# Editing a nanobody against a Nectriaceae nucleoside 2-deoxyribosyltransferase

Target, nucleoside 2-deoxyribosyltransferase from Nectriaceae: MASMAPPAQVIKAPARPQQTHRLSVFLAGTTSATGERDWRDALSNSLADQPVTLFNPKRTDWDSTWREDSSDKRWADQIQWELDMQDVADVIVVLFHGVTPAPISLAEMGMASRTGKLIACALDGYSKQGYVEAVCRKYKAPFVRNEDDLRRVVIERLGELRTGSAGR

Starting nanobody (numbered sequentially, not by an antibody scheme): QVKLQESGGGLVQPGGSLRLSCASSVPLSRIHKMGWYRQAPGKQRELVAGIDIIGSSYYADSVKGRFTISRDDAKNTVFLQMNSLTTEDTAVYYCNAMANYGLRLYDYWGQGTQVTVSS

Backbone model:
């Protein structure tokens, strides 16, 4: 009888966990309303049976009137959480949707590209899709153009990381 | 480069306790995650417990509730408190650290410390 893997743990900003799974994924990328289903929810649901911690920076109580600098503690705490969880995560997923410019996501992709943690998805229509692909090619990070391929590559990467640390 | 030195292993009776220590040659703030694996004769090395740079911990199912991992940044040391030991816990325990060297994450390993649980 095969044992069931522990379910995925979703940690939403600004929560800081006491215990996690060994492997974790940070879900960076487009957070603006796009008129389409929430890609972070879709990816999280597809990983629900994996023993993985998912860091989700998107929150429903985000207020567009917050100042976006250190004078606003709410904004500053969110940014620090995002930076800290990216340091913790083993995999950093960055998804670029075609309807948004996503300047923060480009910066996150740049920071992650040289860590060995990046998996990038730039959907068709994203104005900088070619640049994202070029960065990924340079640093040998996985690059995909759709959410189905993103899910497959994330699952594959998690499988690789599980076996790499087991001392096989 | 990270050097790791384990201590605290030994012989203990079933139901007993041991505390393992792993001293790091670098500040723990420079280590992505650090923890313990173990390998019994004829078996594969397996995860026991770990702790990351923000203090979140993770455990193998077989040790949850009995083992506790902790860190002391001032001493550059990670501890594994092992309670309610059974003969199934007999193994060589290896400290592991995952840390950057340049643009890559590397695994660094200690030499191992023997834990033997027998009456």
């Amino acid at each position: 009888m095969a044992s069931m893997a522990p379910p995925a743990q979703v940690i939403k900003a600004p929560a800081r966990p006491q215990q996690t799974h060994r492997l974790s994924v940070f879900l960076a990328g487009t957070t603006s309303a796009t008129g389409e289903r929430d890609w972070r929810d879709a990816l999280s649901n597809s990983l629900a049976d994996q023993p993985v911690t998912l860091f989700n920076p998107k929150r429903t109580d985000w207020d567009s009137t917050w100042r976006e600098d250190s004078s606003d503690k709410r904004w500053a705490d969110q940014i620090q959480w995002e930076l800290d969880m990216q340091d913790v995560a083993d995999v950093i997923v960055v998804l670029f949707h075609g309807v948004t410019p996503a300047p923060i996501s480009l910066a996150e992709m740049g920071m992650a590209s040289r860590t060995g943690k990046l998996i990038a998805c730039a959907l068709d229509g994203y104005s900088k899709q070619g640049y994202v692909e070029a960065v990924c090619r340079k640093y040998k990070a996985p690059f995909v153009r759709n959410e189905d391929d993103l899910r497959r590559v994330v699952i594959e990467r998690l499988g690789e990381l599980r076996t790499g640390s087991a001392g096989r | 480069q990270v050097k790791l030195q384990e201590s605290g292993g030994g012989l203990v009776q079933p139901g007993g306790s041991l505390r393992l220590s792993c001293a790091s040659s670098v500040p723990l703030s420079r280590i992505h995650k650090m923890g313990w694996y173990r390998q019994a004769p004829g078996k594969q090395r397996e995860l026991v417990a770990g702790i990351d740079i923000i203090g979140s911990s993770y455990y193998a199912d077989s040790v949850k509730g009995r083992f506790t991992i902790s860190r002391d940044d001032a001493k550059n040391t990670v501890f594994l408190q092992m309670n309610s030991l059974t003969t199934e816990d007999t193994a060589v325990y290896y400290c592991n650290a995952m840390a950057n060297y340049g643009l890559r994450l590397y695994d660094y390993w200690g030499q191992g410390t023997q834990v033997t649980v027998s009456s």

All structures and effects on binding described here were computed, not measured.

## K33H/Y59H

The first mutant put histidines at the binder's K33 in CDR1 and Y59 in CDR2. Neither had contacts to go by, since the starting design could not be placed reliably on the target. The mutant scored below the start. Its placement was also uncertain, which left the drop unexplained.

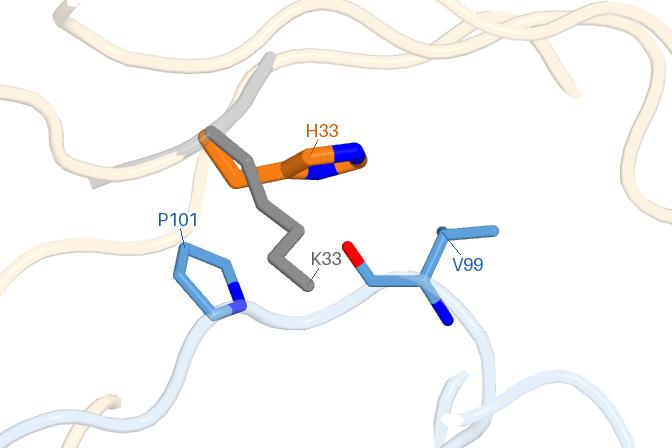
K33H near target V99 and P101, with the old binder laid onto the new pose, the old side chain in gray, the new one in orange and target residues in blue. Each close-up shows one of several predicted models, with close polar atoms joined by dashes; the discussion ignores those that don't recur across predictions.

## D107N

Again from the starting design, this edit removed a negative charge in CDR3 while keeping the side chain's shape. Predicted affinity decreased. No trustworthy pose emerged to show why.

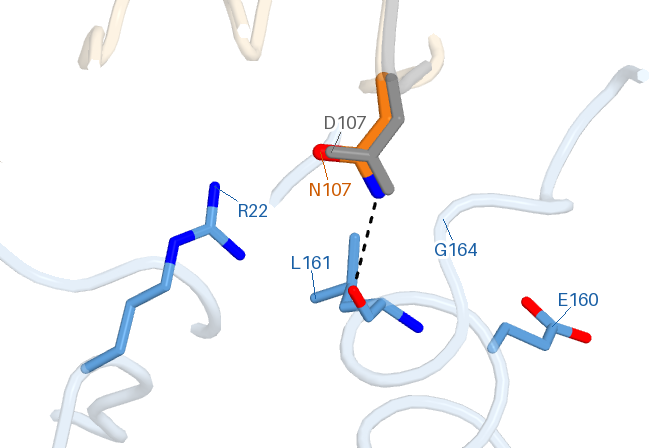
D107N near target R22, E160, L161 and G164, with the old binder overlaid on the new pose.

## S56T

The binder's S56 in CDR2, with no known partner, gained a methyl group by becoming threonine. The mutant ranked lower than the start, and its binding mode remained unresolved.

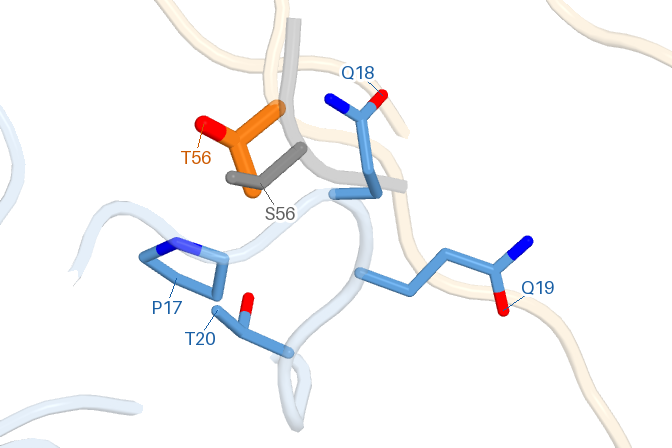
S56T beside target P17, Q18, Q19 and T20.

## I53W/G55Q

Two CDR2 residues grew together, isoleucine into a bulky aromatic and flexible glycine into polar glutamine. The pair was expected to reduce affinity relative to the start. There was no dependable complex to inspect, and neither edit could be blamed individually.

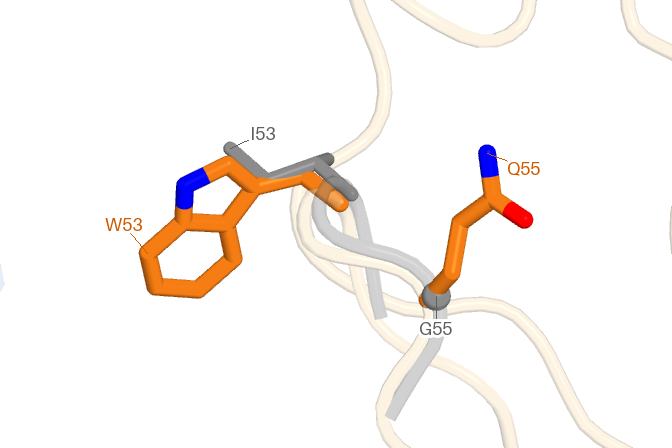
I53W/G55Q, with the old binder laid onto the new pose and no target residue near enough to draw.

## K33R/L105G

The binder's K33 kept its positive charge as arginine, while L105 in CDR3 lost its side chain. Predicted affinity decreased against the start. The model still could not settle on a placement, so the cause stayed open.

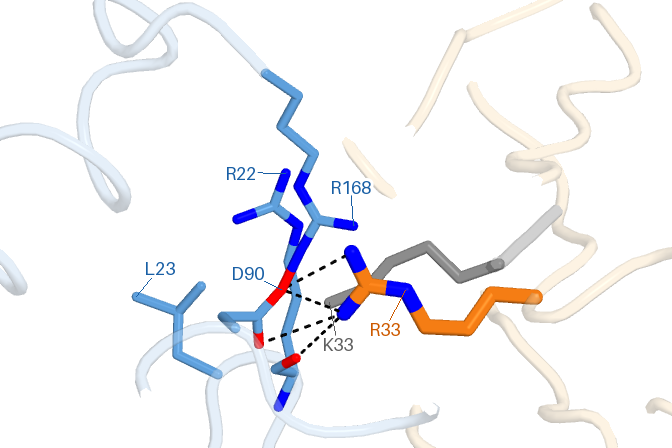
K33R near target R22, L23, D90 and R168.

## I54V

This edit trimmed one carbon from the binder's I54 in CDR2. It scored below the start, again without a pose firm enough to interpret. The starting sequence remained the best design so far.

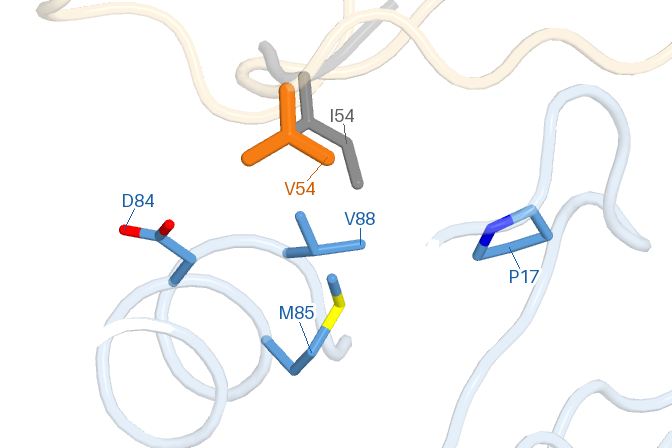
I54V among target P17, D84, M85 and V88.

## Y106R

In CDR3, the aromatic Y106, whose partners were likewise unknown, became a flexible, positively charged arginine. The mutant ranked far higher than the start and became the best design so far.

The nanobody now had a well-defined pose, yet R106 itself made no consistent contact with the target. The effect was presumably indirect, perhaps through the shape of CDR3 or the removal of a ring that had been in the way. The contacts did not distinguish between these ideas.

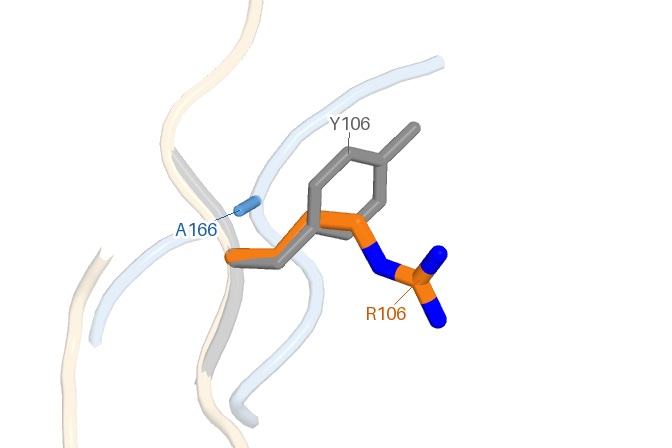
Y106R near target A166, with the old binder superimposed on the new pose.

## L103W/L105W

With Y106R in place, two CDR3 leucines became tryptophans. L103 had rested against target R114 and Y139, and L105 against target K117. Predicted affinity decreased sharply, and both leucines were retained.

W103 still touched Y139 but no longer R114. W105 stayed against K117 and added a hydrogen bond to the backbone of target G116, which did not rescue the mutant. The lost R114 contact or the difficulty of fitting two large rings close together may have been responsible, though the edits were not separated.

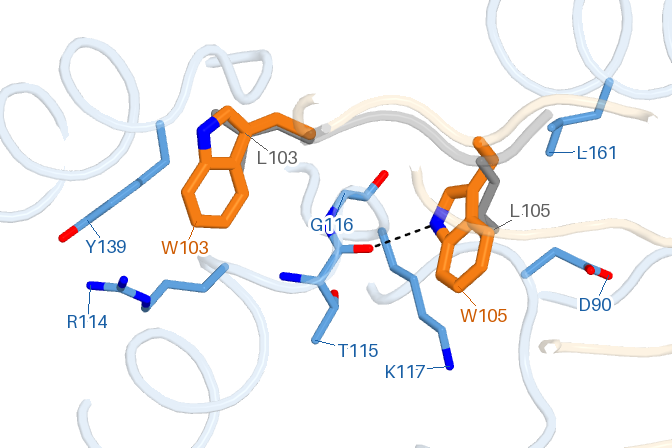
L103W/L105W with target D90, R114, T115, G116, K117, Y139 and L161.

## K33P/L105I

Here the binder's K33 became proline and L105 became its beta-branched isomer. K33 had formed a salt bridge with target D90 and a hydrogen bond to the backbone of target R22, despite lying near that arginine's positive charge. L105 had leaned on target K117. The mutant scored far below the best design so far.

The reliable pose disappeared. Proline can supply neither of lysine's polar interactions and also restricts the backbone, which made it the likelier culprit, but a contribution from I105 could not be excluded.

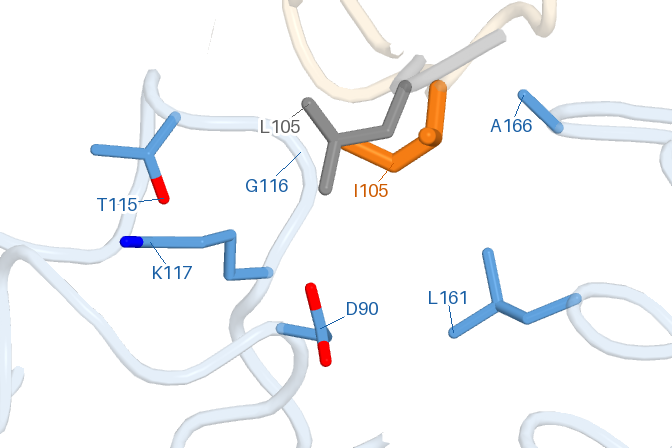
L105I near target D90, T115, G116, K117, L161 and A166, with the mutant laid onto the earlier design's pose.

## I54R

The binder's I54, which had made a nonpolar contact with target V88, was replaced by arginine. This edit was expected to reduce affinity greatly and was dropped.

The complex became too uncertain for new contacts to be read. A long, charged side chain was probably a poor partner for V88. Valine had also ranked lower here, in the starting background, suggesting that both the size and the hydrophobicity of isoleucine mattered.

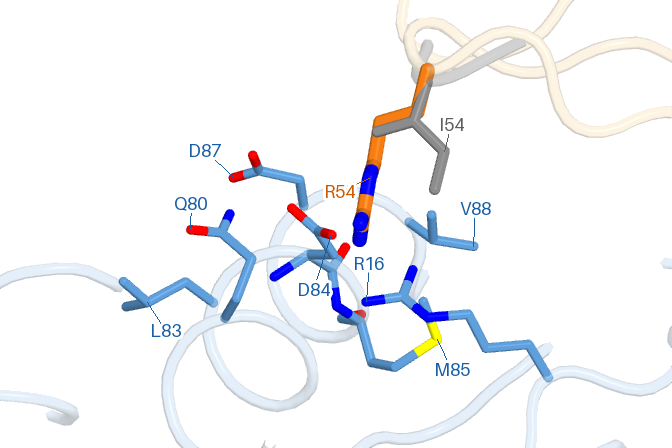
I54R near target R16, Q80, L83, D84, M85, D87 and V88, with the mutant overlaid on the earlier design's pose.

## M98L

M98 in CDR3 had only grazed target R22, D90 and L161. Exchanging it for the shorter, branched leucine gave a mutant that ranked lower than the best design so far.

L98 still brushed D90 and L161 but no longer reached R22, while the binder's H32 picked up a contact with target K117. Methionine's reach and flexibility may have suited this space better, although such light contacts offered only a weak explanation.

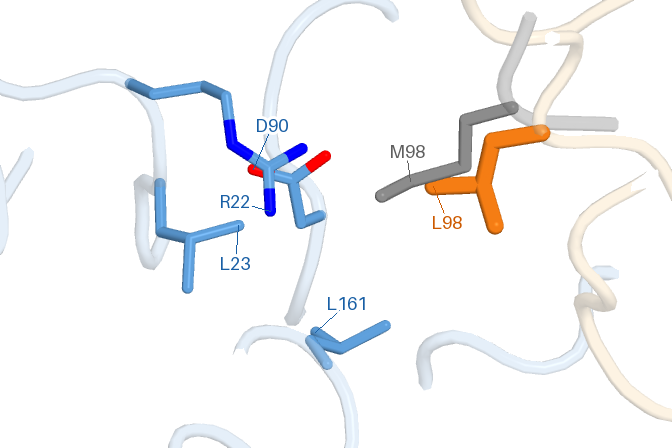
M98L beside target R22, L23, D90 and L161.

## N100E

N100 in CDR3, which had hydrogen-bonded to the backbone of target T115, became the longer, negatively charged glutamate. Predicted affinity decreased by a wide margin, so asparagine stayed.

E100 made only glancing contact with target T115 and K117, and the whole nanobody shifted. Its H32 gained a hydrogen bond to the backbone of target D87 and a contact with A89, and its I54 met target M85. In exchange, binder I53, L105 and D107 lost their packing against target D87, K117 and G164, respectively. Unlike asparagine, a charged glutamate side chain cannot donate a hydrogen bond, so the edit may have removed an anchor that held CDR3 in register.

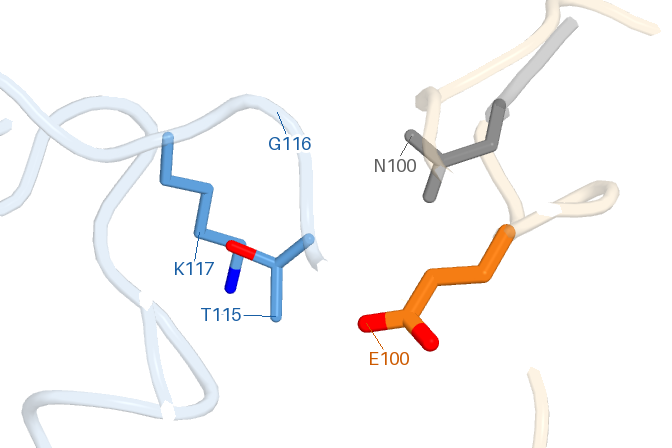
N100E next to target T115, G116 and K117.

## S57P/L103Y

This mutant combined a proline in CDR2 with a tyrosine in CDR3. The backbone of S57 had hydrogen-bonded to target Q18, and L103 had lain against target R114 and Y139. The pair scored above the best design so far, and both edits were carried forward.

Y103 kept both of leucine's partners. P57 only skimmed Q18, and the binder's D107 lost its contact with target G164, so the gain was not obvious from the contacts. A tyrosine ring may fit well against arginine and another tyrosine, and proline may have stiffened CDR2, but neither edit was tested alone.

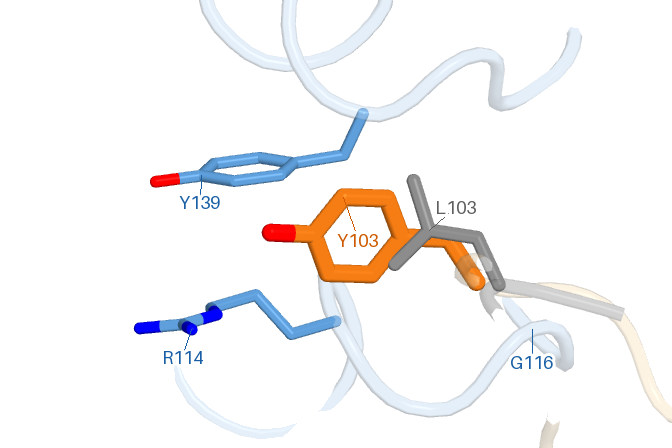
L103Y with target R114, G116 and Y139.

## Y59H/Y103I

Two binder tyrosines were replaced: Y59, in faint contact with target Q18, by histidine, and Y103, against target R114 and Y139, by isoleucine. The mutant ranked far lower, and both tyrosines were kept.

H59 made a backbone hydrogen bond to target Q19, and I103 touched Y139 and K140 but left R114. Elsewhere, binder Y58 came away from target H21, while binder D107 regained target G164. As with W103, losing R114 coincided with a large drop, hinting that this contact mattered. However, Y59H had also appeared in an earlier lower-ranking pair, so either edit could have been at fault.

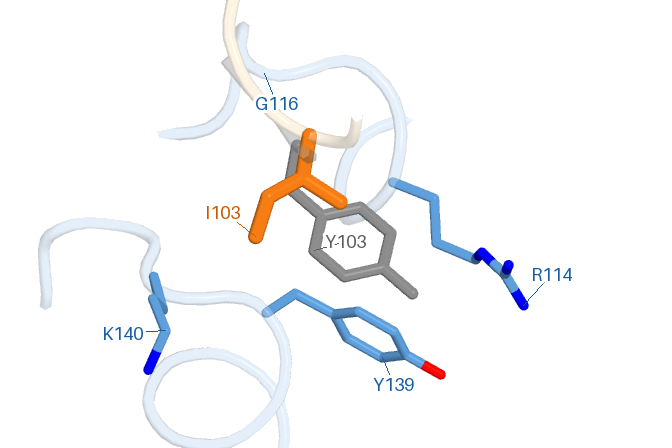
Y103I among target R114, G116, Y139 and K140.

## G102D

G102 in CDR3, which had no persistent contact with the target, became aspartate. Predicted affinity increased over the best design so far, and the edit was kept.

D102 formed a salt bridge with target K140, and the neighbouring Y103 now packed against that lysine too. Binder H32 gained a contact with target K117, and the P57 backbone hydrogen-bonded to target Q18, while binder N100 gave up its bond to the T115 backbone. Pairing an acid with the nearby lysine was the most direct explanation, possibly helped by these smaller adjustments.

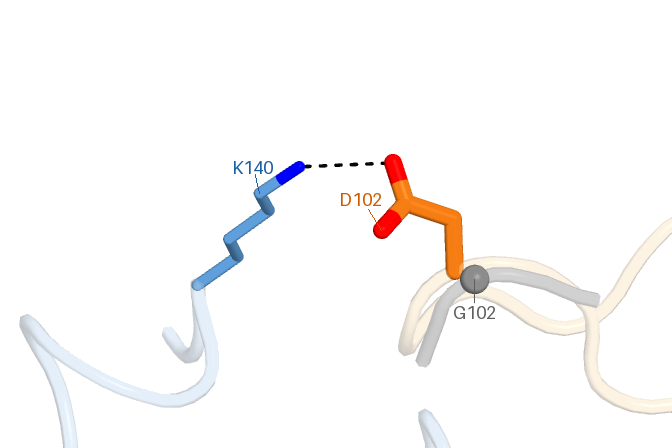
G102D beside target K140.

## The resulting design and what the target favors

The best design overall was S57P/G102D/L103Y/Y106R, which ranked far higher than the start and had a confidently predicted interface.

Final sequence: QVKLQESGGGLVQPGGSLRLSCASSVPLSRIHKMGWYRQAPGKQRELVAGIDIIGSPYYADSVKGRFTISRDDAKNTVFLQMNSLTTEDTAVYYCNAMANYDYRLRDYWGQGTQVTVSS

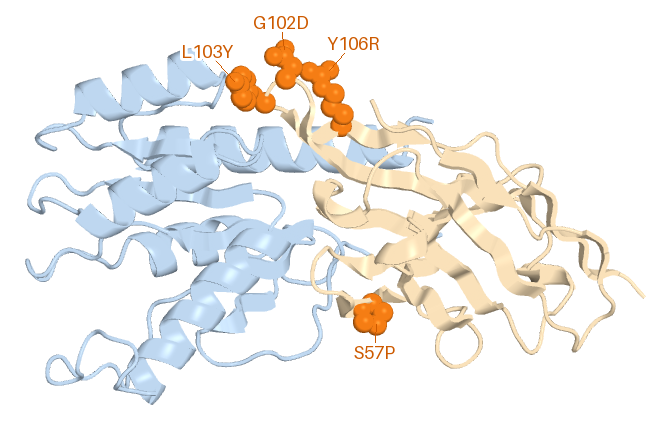
The whole final complex, with the target in pale blue, the binder in pale orange and side chains that differ from the start as orange spheres.

In CDR1, the predictions favored polar partners for target D90: a lysine at binder position 33 for the salt bridge and the bond to the R22 backbone, with H32 hydrogen-bonding alongside it. In CDR2 they favored isoleucine at 54 against target V88, supported by I53 on target D87, P57 at Q18 and Y58 on H21.

In CDR3, the preferred pattern was a neutral hydrogen-bond donor at 100, which ended up bonded to the backbone of target R114, an acid at 102 facing K140, and a tyrosine at 103 spanning R114, Y139 and K140. Methionine at 98, leucine at 105 against target D90 and K117, and aspartate at 107 bonded to target S165 completed it. Arginine at 106 was strongly favored over tyrosine despite having no steady partner. The framework also took part, with Y37 and W109 on target S165 and L47 on R22, though these were never varied.

The predictions argued most clearly against arginine at 54 and glutamate at 100. On the less direct evidence of paired edits, they also disfavored replacing K33, crowding 103 and 105 with tryptophans, and side chains at 103 that let go of target R114.